Interviewer: The target is a bacterial Trm112 family protein, with this sequence: MRAEVSLHPCPKGSLLKPLIPKPMIDKELLEILVCPETGEPLEEAGREIIVRLNELVELGTLVDRSGERVSEKIEGGLICRGGEYLYPVRENIPILLIENSIPVA

The starting minibinder is: NEEEEEEEEEEEEEEEDAEEIRELMKKFKDLIKELEKKLGKRSRRARRFRRYYKIVKKMAKQPRMKKKALKFMIKMLIKRVRRALQ

Predicted starting complex, target first:
């Protein structure tokens, strides 16, 4: 019933296991990043937000700030504390473009 | 005239950072070209690095993008494309 978090003995290797998310952004890089719109520090967004956004990506209804549809799932995101917009992270690269930020509430 | 000296120092540092970023972007682009020769222009891996090149180029134009962060990201991408070339 509960998610089967436990489990698998991974044989190895590659499985960082989809069950455990790995860090999306190098700590050193995150410490020097700021929001391109406001200059405030950025934090990695919580898992719940990413899951919710990716559900919208699957439905084809997630649109970024420029009005373009987000057609690929995001691996993570960066957000200001209390911020209204998320900057997607793809392959460990933060996409810090205001027009590609995603509204979150 | 310490204020004038300080401003000149900041201008020189900013120009050095801009030049370094330009050199790093050229190096990244040249490595992508080598990867395309090795894997083919239609390689998914090479196309992905081209996409990141365009993204970083756009980020460099953002008003609050710190040059230190740009250098960090470009150096990381250079390492990745070098690994792909091996």
């Amino acid at each position: 019933m509960r998610a089967e978090v436990s489990l698998h003995p991974c044989p190895k290797g590659s499985l960082l296991k989809p069950l455990i998310p790995k860090p999306m952004i190098d700590k050193e890089l995150l410490e020097i990043l700021v929001c391109p719109e406001t200059g405030e520090p950025l934090e990695e967004a919580g898992r719940e937000i990413i899951v919710r956004l990716n559900e919208l990506v699957e439905l084809g209804t997630l649109v970024d700030r420029s009005g373009e549809r987000v057609s690929e799932k995001i691996e993570g995101g960066l957000i200001c504390r209390g911020g209204e917009y998320l900057y997607p992270v793809r392959e460990n690269i933060p996409i810090l473009l205001i027009e590609n930020s995603i509204p979150v509430a | 005239n310490e204020e004038e000296e300080e401003e000149e120092e900041e201008e020189e540092e900013e120009e050095e950072d801009a030049e370094e970023i330009r050199e790093l972007m050229k190096k990244f682009k040249d490595l992508i070209k080598e990867l395309e020769k090795k894997l083919g222009k239609r390689s998914r891996r090479a196309r992905r690095f081209r996409r990141y090149y365009k993204i970083v180029k756009k980020m460099a134009k953002q008003p609050r993008m710190k040059k230190k962060a740009l250098k960090f990201m470009i150096k990381m991408l250079i390492k990745r494309v070098r690994r792909a070339l091996q």

Designer: All the structures and binding effects here come from computation, not measurement.

Interviewer: The first round makes I55M/F72L in the binder. What happens?

Designer: The modelled interaction gets weaker. In the binder's second helix, Met55 keeps isoleucine's contact with target Ile95 and adds Leu97. In the third helix, the smaller Leu72 still meets target Glu28 and Leu29 but loses Asp26. With contacts both gained and lost, the cause is unclear, and we keep the starting design.

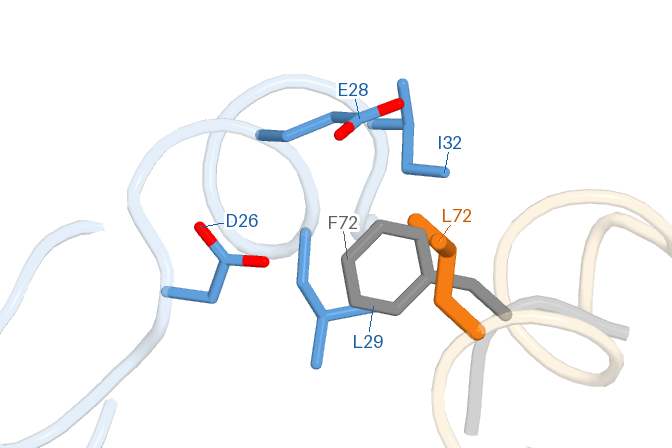
F72L beside target Asp26, Glu28, Leu29 and Ile32, with the old side chain gray, the new one orange and target residues blue. These views use one predicted model apiece and draw its polar contacts as dashes; the description keeps to bonds found in a majority of the models.

Interviewer: What about M59Q/Q62L?

Designer: That pair makes the predicted interaction much weaker. Binder Met59 lies across the target's hydrophobic Ile95, Leu96 and Leu97. Glutamine hydrogen-bonds to the Leu96 backbone but gives up Ile95. In the binder's loop, Gln62 rests against target Leu97, which leucine only grazes. Both substitutions probably loosen the fit on this nonpolar stretch.

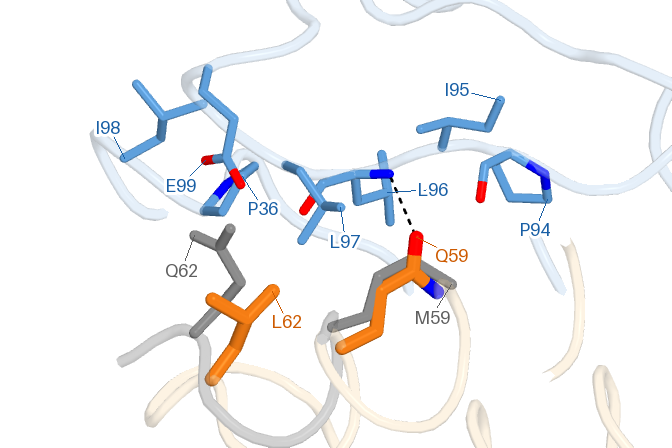
M59Q/Q62L with target Pro36 and the stretch from Pro94 to Glu99.

Interviewer: And Q62L/P63L, side by side in that loop?

Designer: Again the modelled interaction is far weaker, and the binder has no reliable placement, so there are no new contacts to read. The original Pro63 only brushes target Pro36, but proline restricts the backbone, so it may help shape the loop.

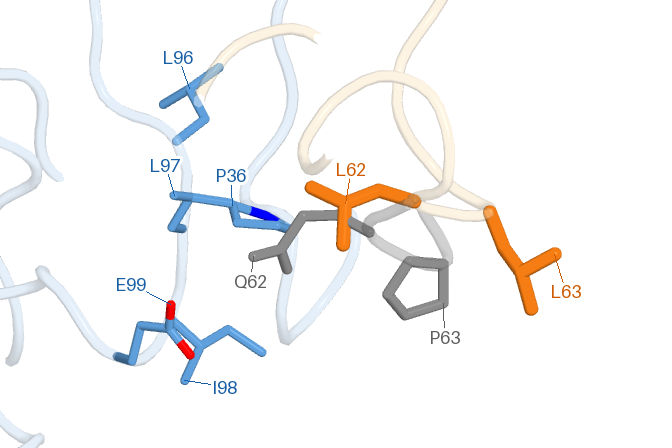
Q62L/P63L near target Pro36, Leu96, Leu97 and Ile98.

Interviewer: How does R51K/M73R fare?

Designer: The computed interaction weakens sharply, and the binder sits differently. Its Arg51 forms a salt bridge with target Glu72, which lysine loses. Binder Met73 lies against target Leu29 and Pro94, whereas arginine ends up by Ile32 and Val34, hydrogen-bonded to the Glu31 backbone. A charge may be hard to accommodate in methionine's greasy site.

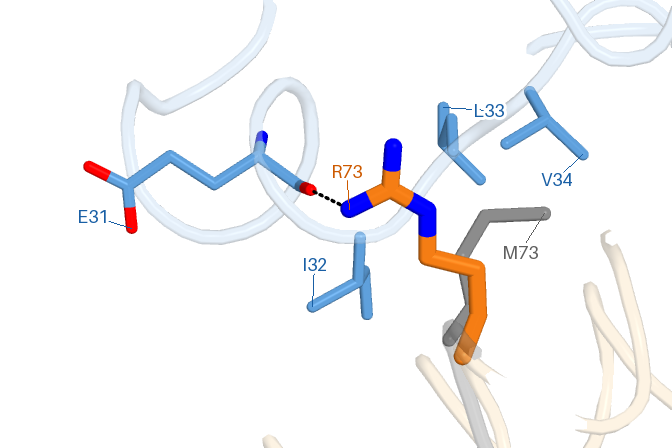
M73R with target Glu31, Ile32, Leu33 and Val34, the old binder overlaid on the new pose.

Interviewer: What comes of K58Y/L77I?

Designer: A weaker modelled interaction. Binder residue 58 touches target Leu97 as either lysine or tyrosine, and residue 77 touches target Ile93 as either leucine or isoleucine. The contacts don't explain the decline, and the starting design remains the best design so far.

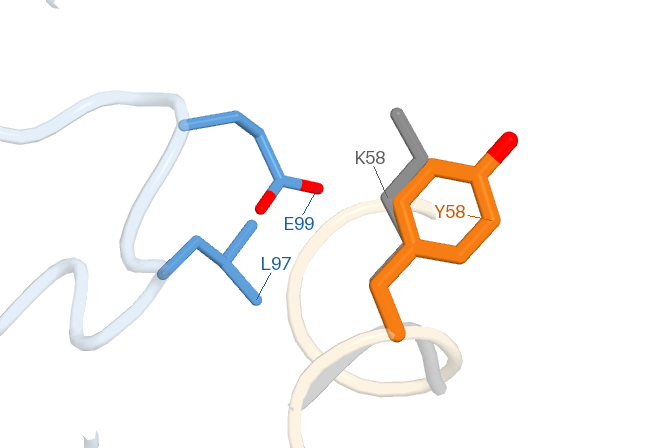
K58Y beside target Leu97 and Glu99.

Interviewer: What does R64H/R80Y do?

Designer: The modelled interaction gets stronger. In the binder's loop, Arg64 hydrogen-bonds to the target's Glu37 backbone and touches Thr38. Histidine lies along the whole turn from Pro36 to Gly39, with a backbone-to-backbone hydrogen bond to Pro36. In the third helix, Tyr80 preserves arginine's hydrogen bond to the target's Glu91 backbone. A compact ring may suit the turn, though either substitution could be responsible. Both are carried forward.

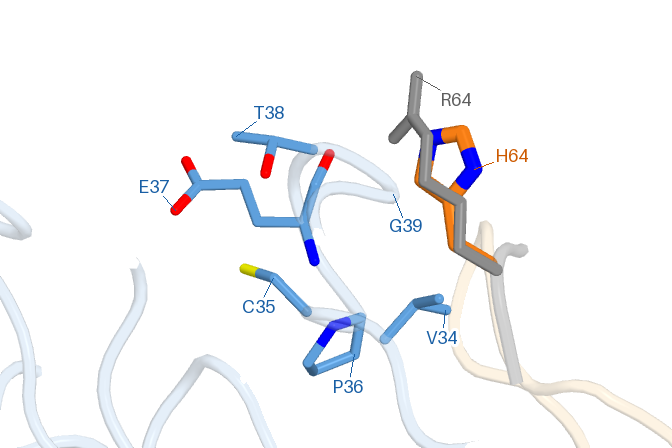
R64H along target Val34 to Gly39, the old binder overlaid on the new pose.

Interviewer: Building on that, what about R42K/H64Y?

Designer: The predicted interaction is essentially unchanged. Binder residue 42 has no lasting contact with the target in either form. Tyr64 reproduces histidine's backbone hydrogen bond and its contacts from target Pro36 to Gly39, so the turn seems to accept another ring. Neither substitution is kept.

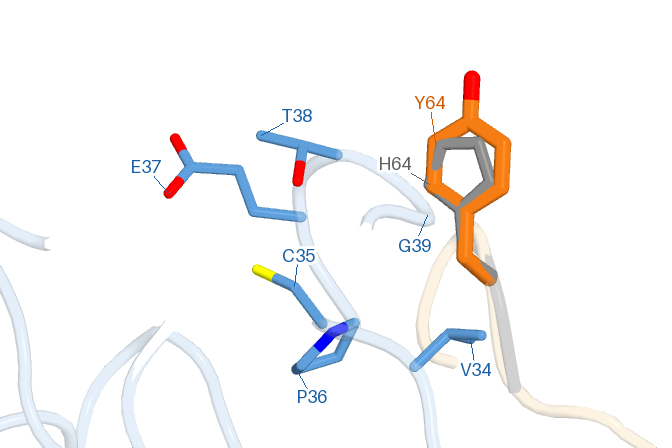
H64Y along target Val34 to Gly39.

Interviewer: And Y52F/F72M?

Designer: Together they make the modelled interaction stronger. Without its hydroxyl, binder Phe52 keeps target Glu91 and Ile93 and also meets Leu15 and Arg90. Nearby, binder Arg48 and Phe49 pick up Leu15, and Arg44 reaches target Lys12. Met72 retains target Glu28 and Leu29 while dropping Asp26. The added burial of Leu15 is a plausible reason, though the two substitutions aren't separated. This becomes the best design so far.

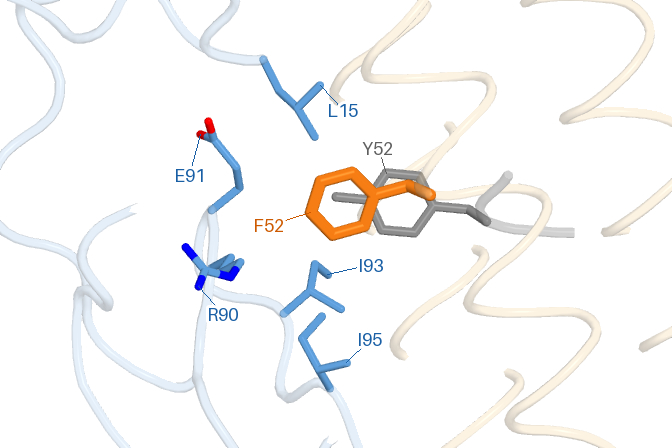
Y52F among target Leu15, Arg90, Glu91, Ile93 and Ile95.

Interviewer: Where does P63L/M76R lead?

Designer: To a much weaker computed interaction. In the best design so far, Pro63 touches target Ile98, and Met76 touches target Asn92 and Ile93. Neither replacement finds a stable partner. The binder shifts, and its Arg44, Arg48 and Phe49 lose their contacts with target Lys12 and Leu15. A looser loop and a charge beside hydrophobic Ile93 could each contribute.

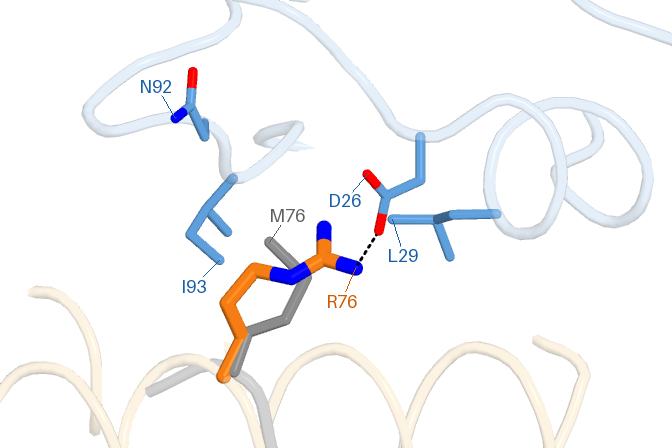
M76R near target Asp26, Leu29, Asn92 and Ile93.

Interviewer: What happens with R44N/H64R?

Designer: The modelled interaction weakens. Asn44 removes a positive binder charge from beside target Lys12, which sounds helpful, but the contact goes too. Arg64 hydrogen-bonds to the backbones of target Pro36 and Glu37, yet covers less of the turn than histidine. Binder Phe49 and Phe52 also let go of target Leu15. The result fits a preference for a ring at 64 without proving it.

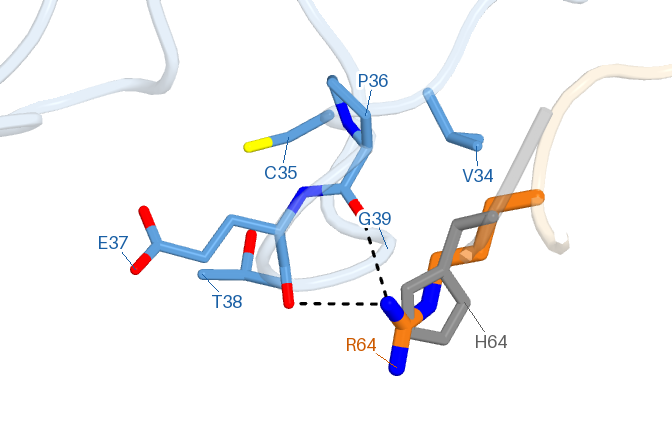
H64R along target Val34 to Gly39.

Interviewer: How about P63V/L77A?

Designer: The predicted interaction becomes far weaker. Binder Val63 loses proline's contact with target Ile98, and Ala77 hardly reaches target Ile93, which leucine covers. Some contacts appear around target Ile95 to Leu97, while others with Lys12 and Leu15 vanish. Alanine probably leaves a gap, and the loop may miss its proline.

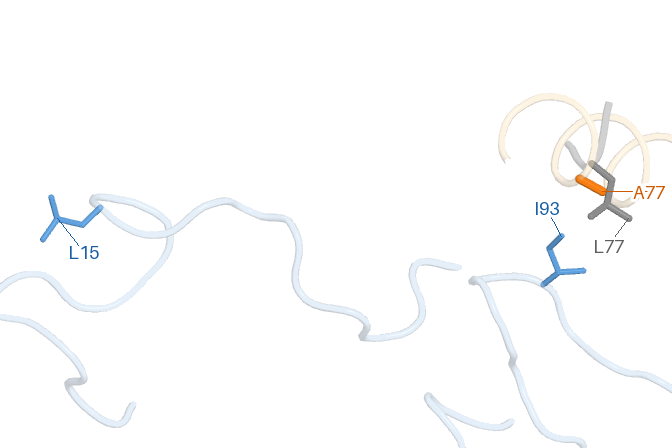
L77A near target Leu15 and Ile93.

Interviewer: R51E/K68E reverses two charges. What is the effect?

Designer: The modelled interaction stays about the same. By now binder Arg51 has no persistent target contact, and glutamate has none either. Binder Glu68 leans on target Ile32 as lysine does, presumably through the nonpolar part of its side chain. A few contacts are lost, including binder Tyr80's with target Leu15 and Ile93, at no clear cost. The pair isn't kept.

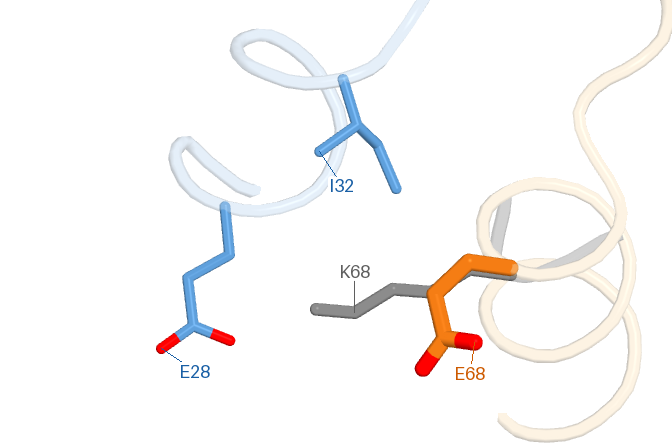
K68E beside target Glu28 and Ile32.

Interviewer: And Q62L/K66P?

Designer: Here the computed interaction is weaker. Binder Gln62 now touches target Pro36 and Leu97 and hydrogen-bonds to the Ile98 backbone. Leucine's side chain cannot make such a bond, and it only skims the surface. Binder Pro66 loses lysine's contact with target Val34. A new salt bridge from binder Lys68 to target Glu28 apparently doesn't compensate.

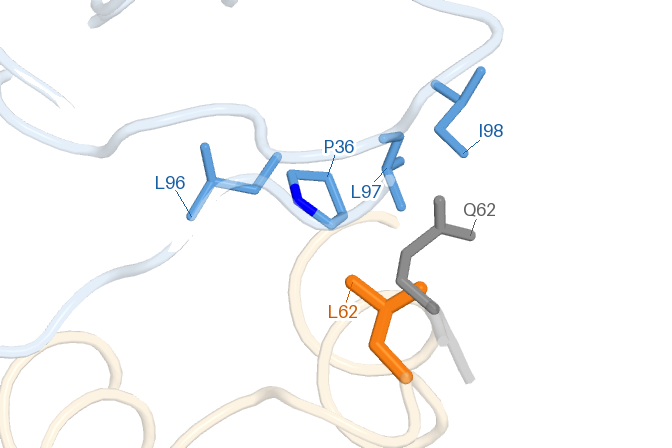
Q62L near target Pro36, Leu96, Leu97 and Ile98.

Interviewer: What does E36I/H64Y give?

Designer: No real change in the modelled interaction. Binder residue 36, in the first helix, makes no regular target contact either way, and Tyr64 again matches histidine. Binder Arg44, Arg48 and Phe49 lose their contacts with target Lys12 and Leu15, so those alone seem not to decide the outcome. The best design so far stands.

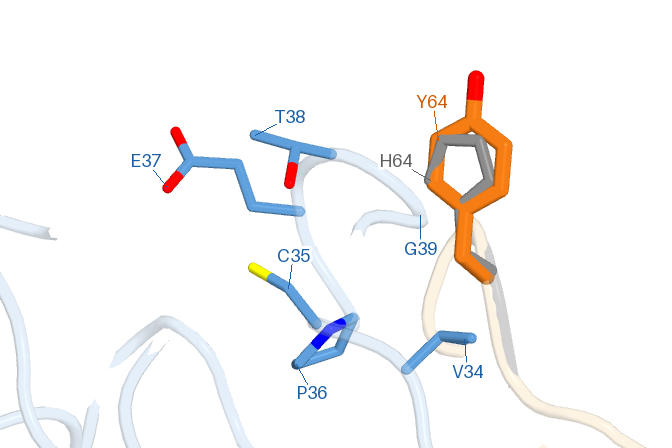
H64Y beside the target turn from Val34 to Gly39.

Interviewer: What about M59L/K68W?

Designer: The modelled interaction gets much weaker, and no trustworthy arrangement of the complex emerges. Binder Met59 spans target Ile95 to Leu97, and branched leucine may not follow that surface as well. Tryptophan may also be too bulky where binder Lys68 meets target Ile32. Both explanations are tentative.

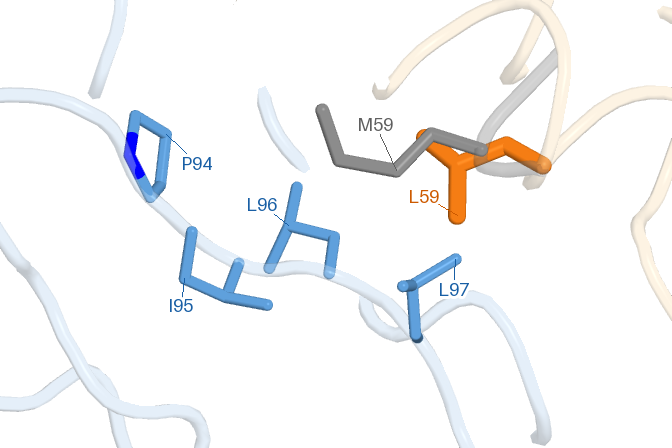
M59L near target Pro94, Ile95, Leu96 and Leu97.

Interviewer: And R48F/K68F?

Designer: The predicted interaction weakens greatly. Binder Arg48 runs along target Gly13, Ser14 and Leu15 and forms salt bridges with Glu72 and Glu91. Phenylalanine touches Leu16 and Glu91 but cannot pair with either acid, and binder Phe49 and Phe52 lose target Leu15. Binder Phe68 keeps the contact with target Ile32. The lost salt bridges are the likeliest cause, though a ring at 68 may also hurt.

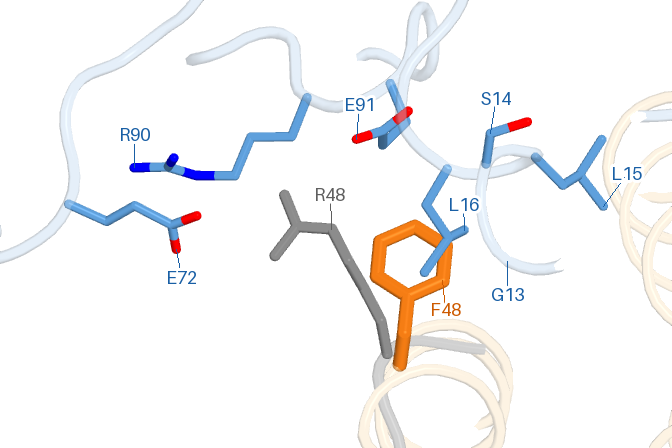
R48F among target Gly13 to Leu16, Glu72, Arg90 and Glu91.

Interviewer: How does Q62N/H64F turn out?

Designer: The computed interaction holds about level. The shorter binder Asn62 gives up target Leu97 and Ile98 but hydrogen-bonds to the Pro36 backbone. Binder Phe64 lacks histidine's backbone hydrogen bond, yet still covers the turn and adds target Val34. An amide and a ring seem able to serve here in more than one way. Neither is carried forward.

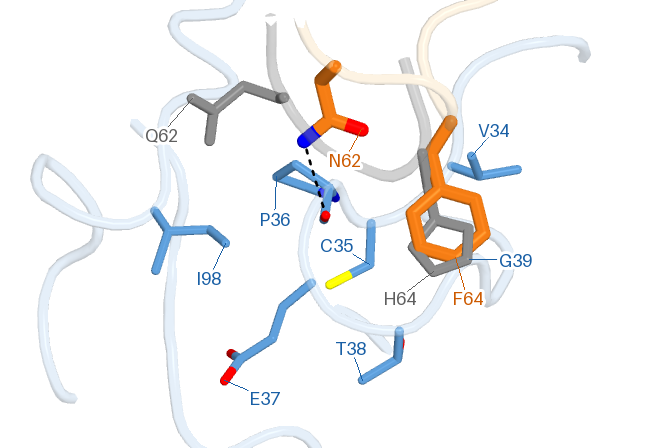
Q62N/H64F with target Val34 to Gly39 and Ile98.

Interviewer: What happens with Q62L/R83L?

Designer: The modelled interaction gets weaker. Binder Leu62 keeps target Pro36 but loses Leu97 and the hydrogen bond to Ile98, and binder His64 loses its backbone bond to Pro36. Binder residue 83 is marginal either way, grazing target Leu16 as arginine and Leu19 as leucine. That points toward Q62L, although it never appears alone.

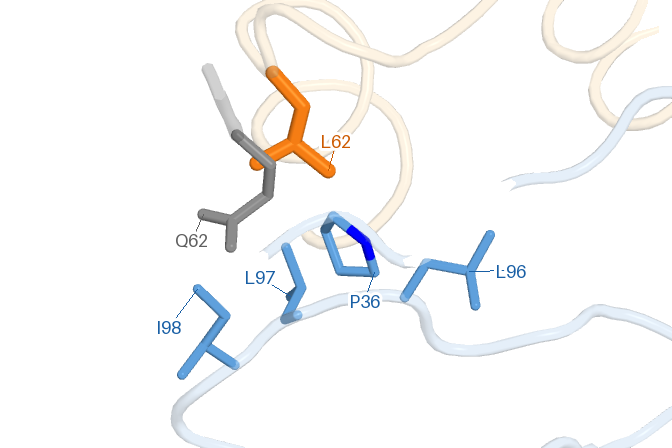
Q62L beside target Pro36, Leu96, Leu97 and Ile98.

Interviewer: Which design comes out best overall?

Designer: The one carrying Y52F/R64H/F72M/R80Y. Its modelled interaction is much stronger than the starting design's, and its interface is predicted with confidence. Its sequence is: NEEEEEEEEEEEEEEEDAEEIRELMKKFKDLIKELEKKLGKRSRRARRFRRFYKIVKKMAKQPHMKKKALKMMIKMLIKYVRRALQ

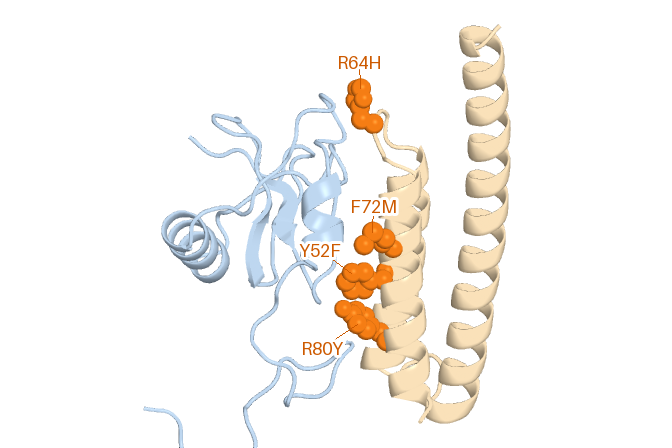
The whole final complex, with the target pale blue, the binder pale orange and the side chains that differ from the start as orange spheres.

Interviewer: So what does this target want from a binder?

Designer: The predictions favor nonpolar cover for the target's stretch from Ile93 to Leu97, supplied by binder Phe52, Ile55, Met59, Met65, Met73, Met76 and Leu77. Phe52 and Tyr80 also reach target Leu15, while Ala69 and Met72 meet the target helix at Ile32 and Leu29.

Around that core, they favor arginine at binder position 48, paired with target Glu72 and Glu91, and a hydrogen bond from position 80 to the Glu91 backbone. The binder's loop does best with an amide at 62, proline at 63 and a ring at 64, where histidine, tyrosine and phenylalanine all appear to suit the target's Pro36 to Gly39 turn. Binder positions 36, 42 and 51 look tolerant.

The predicted interaction is weaker in designs that put arginine at 73 or 76, replace Met59, Pro63 or Leu77, or place leucine at 62, proline at 66 or a large aromatic at 68. Those are the changes to avoid, bearing in mind that every substitution comes with a partner, so its individual effect is an inference.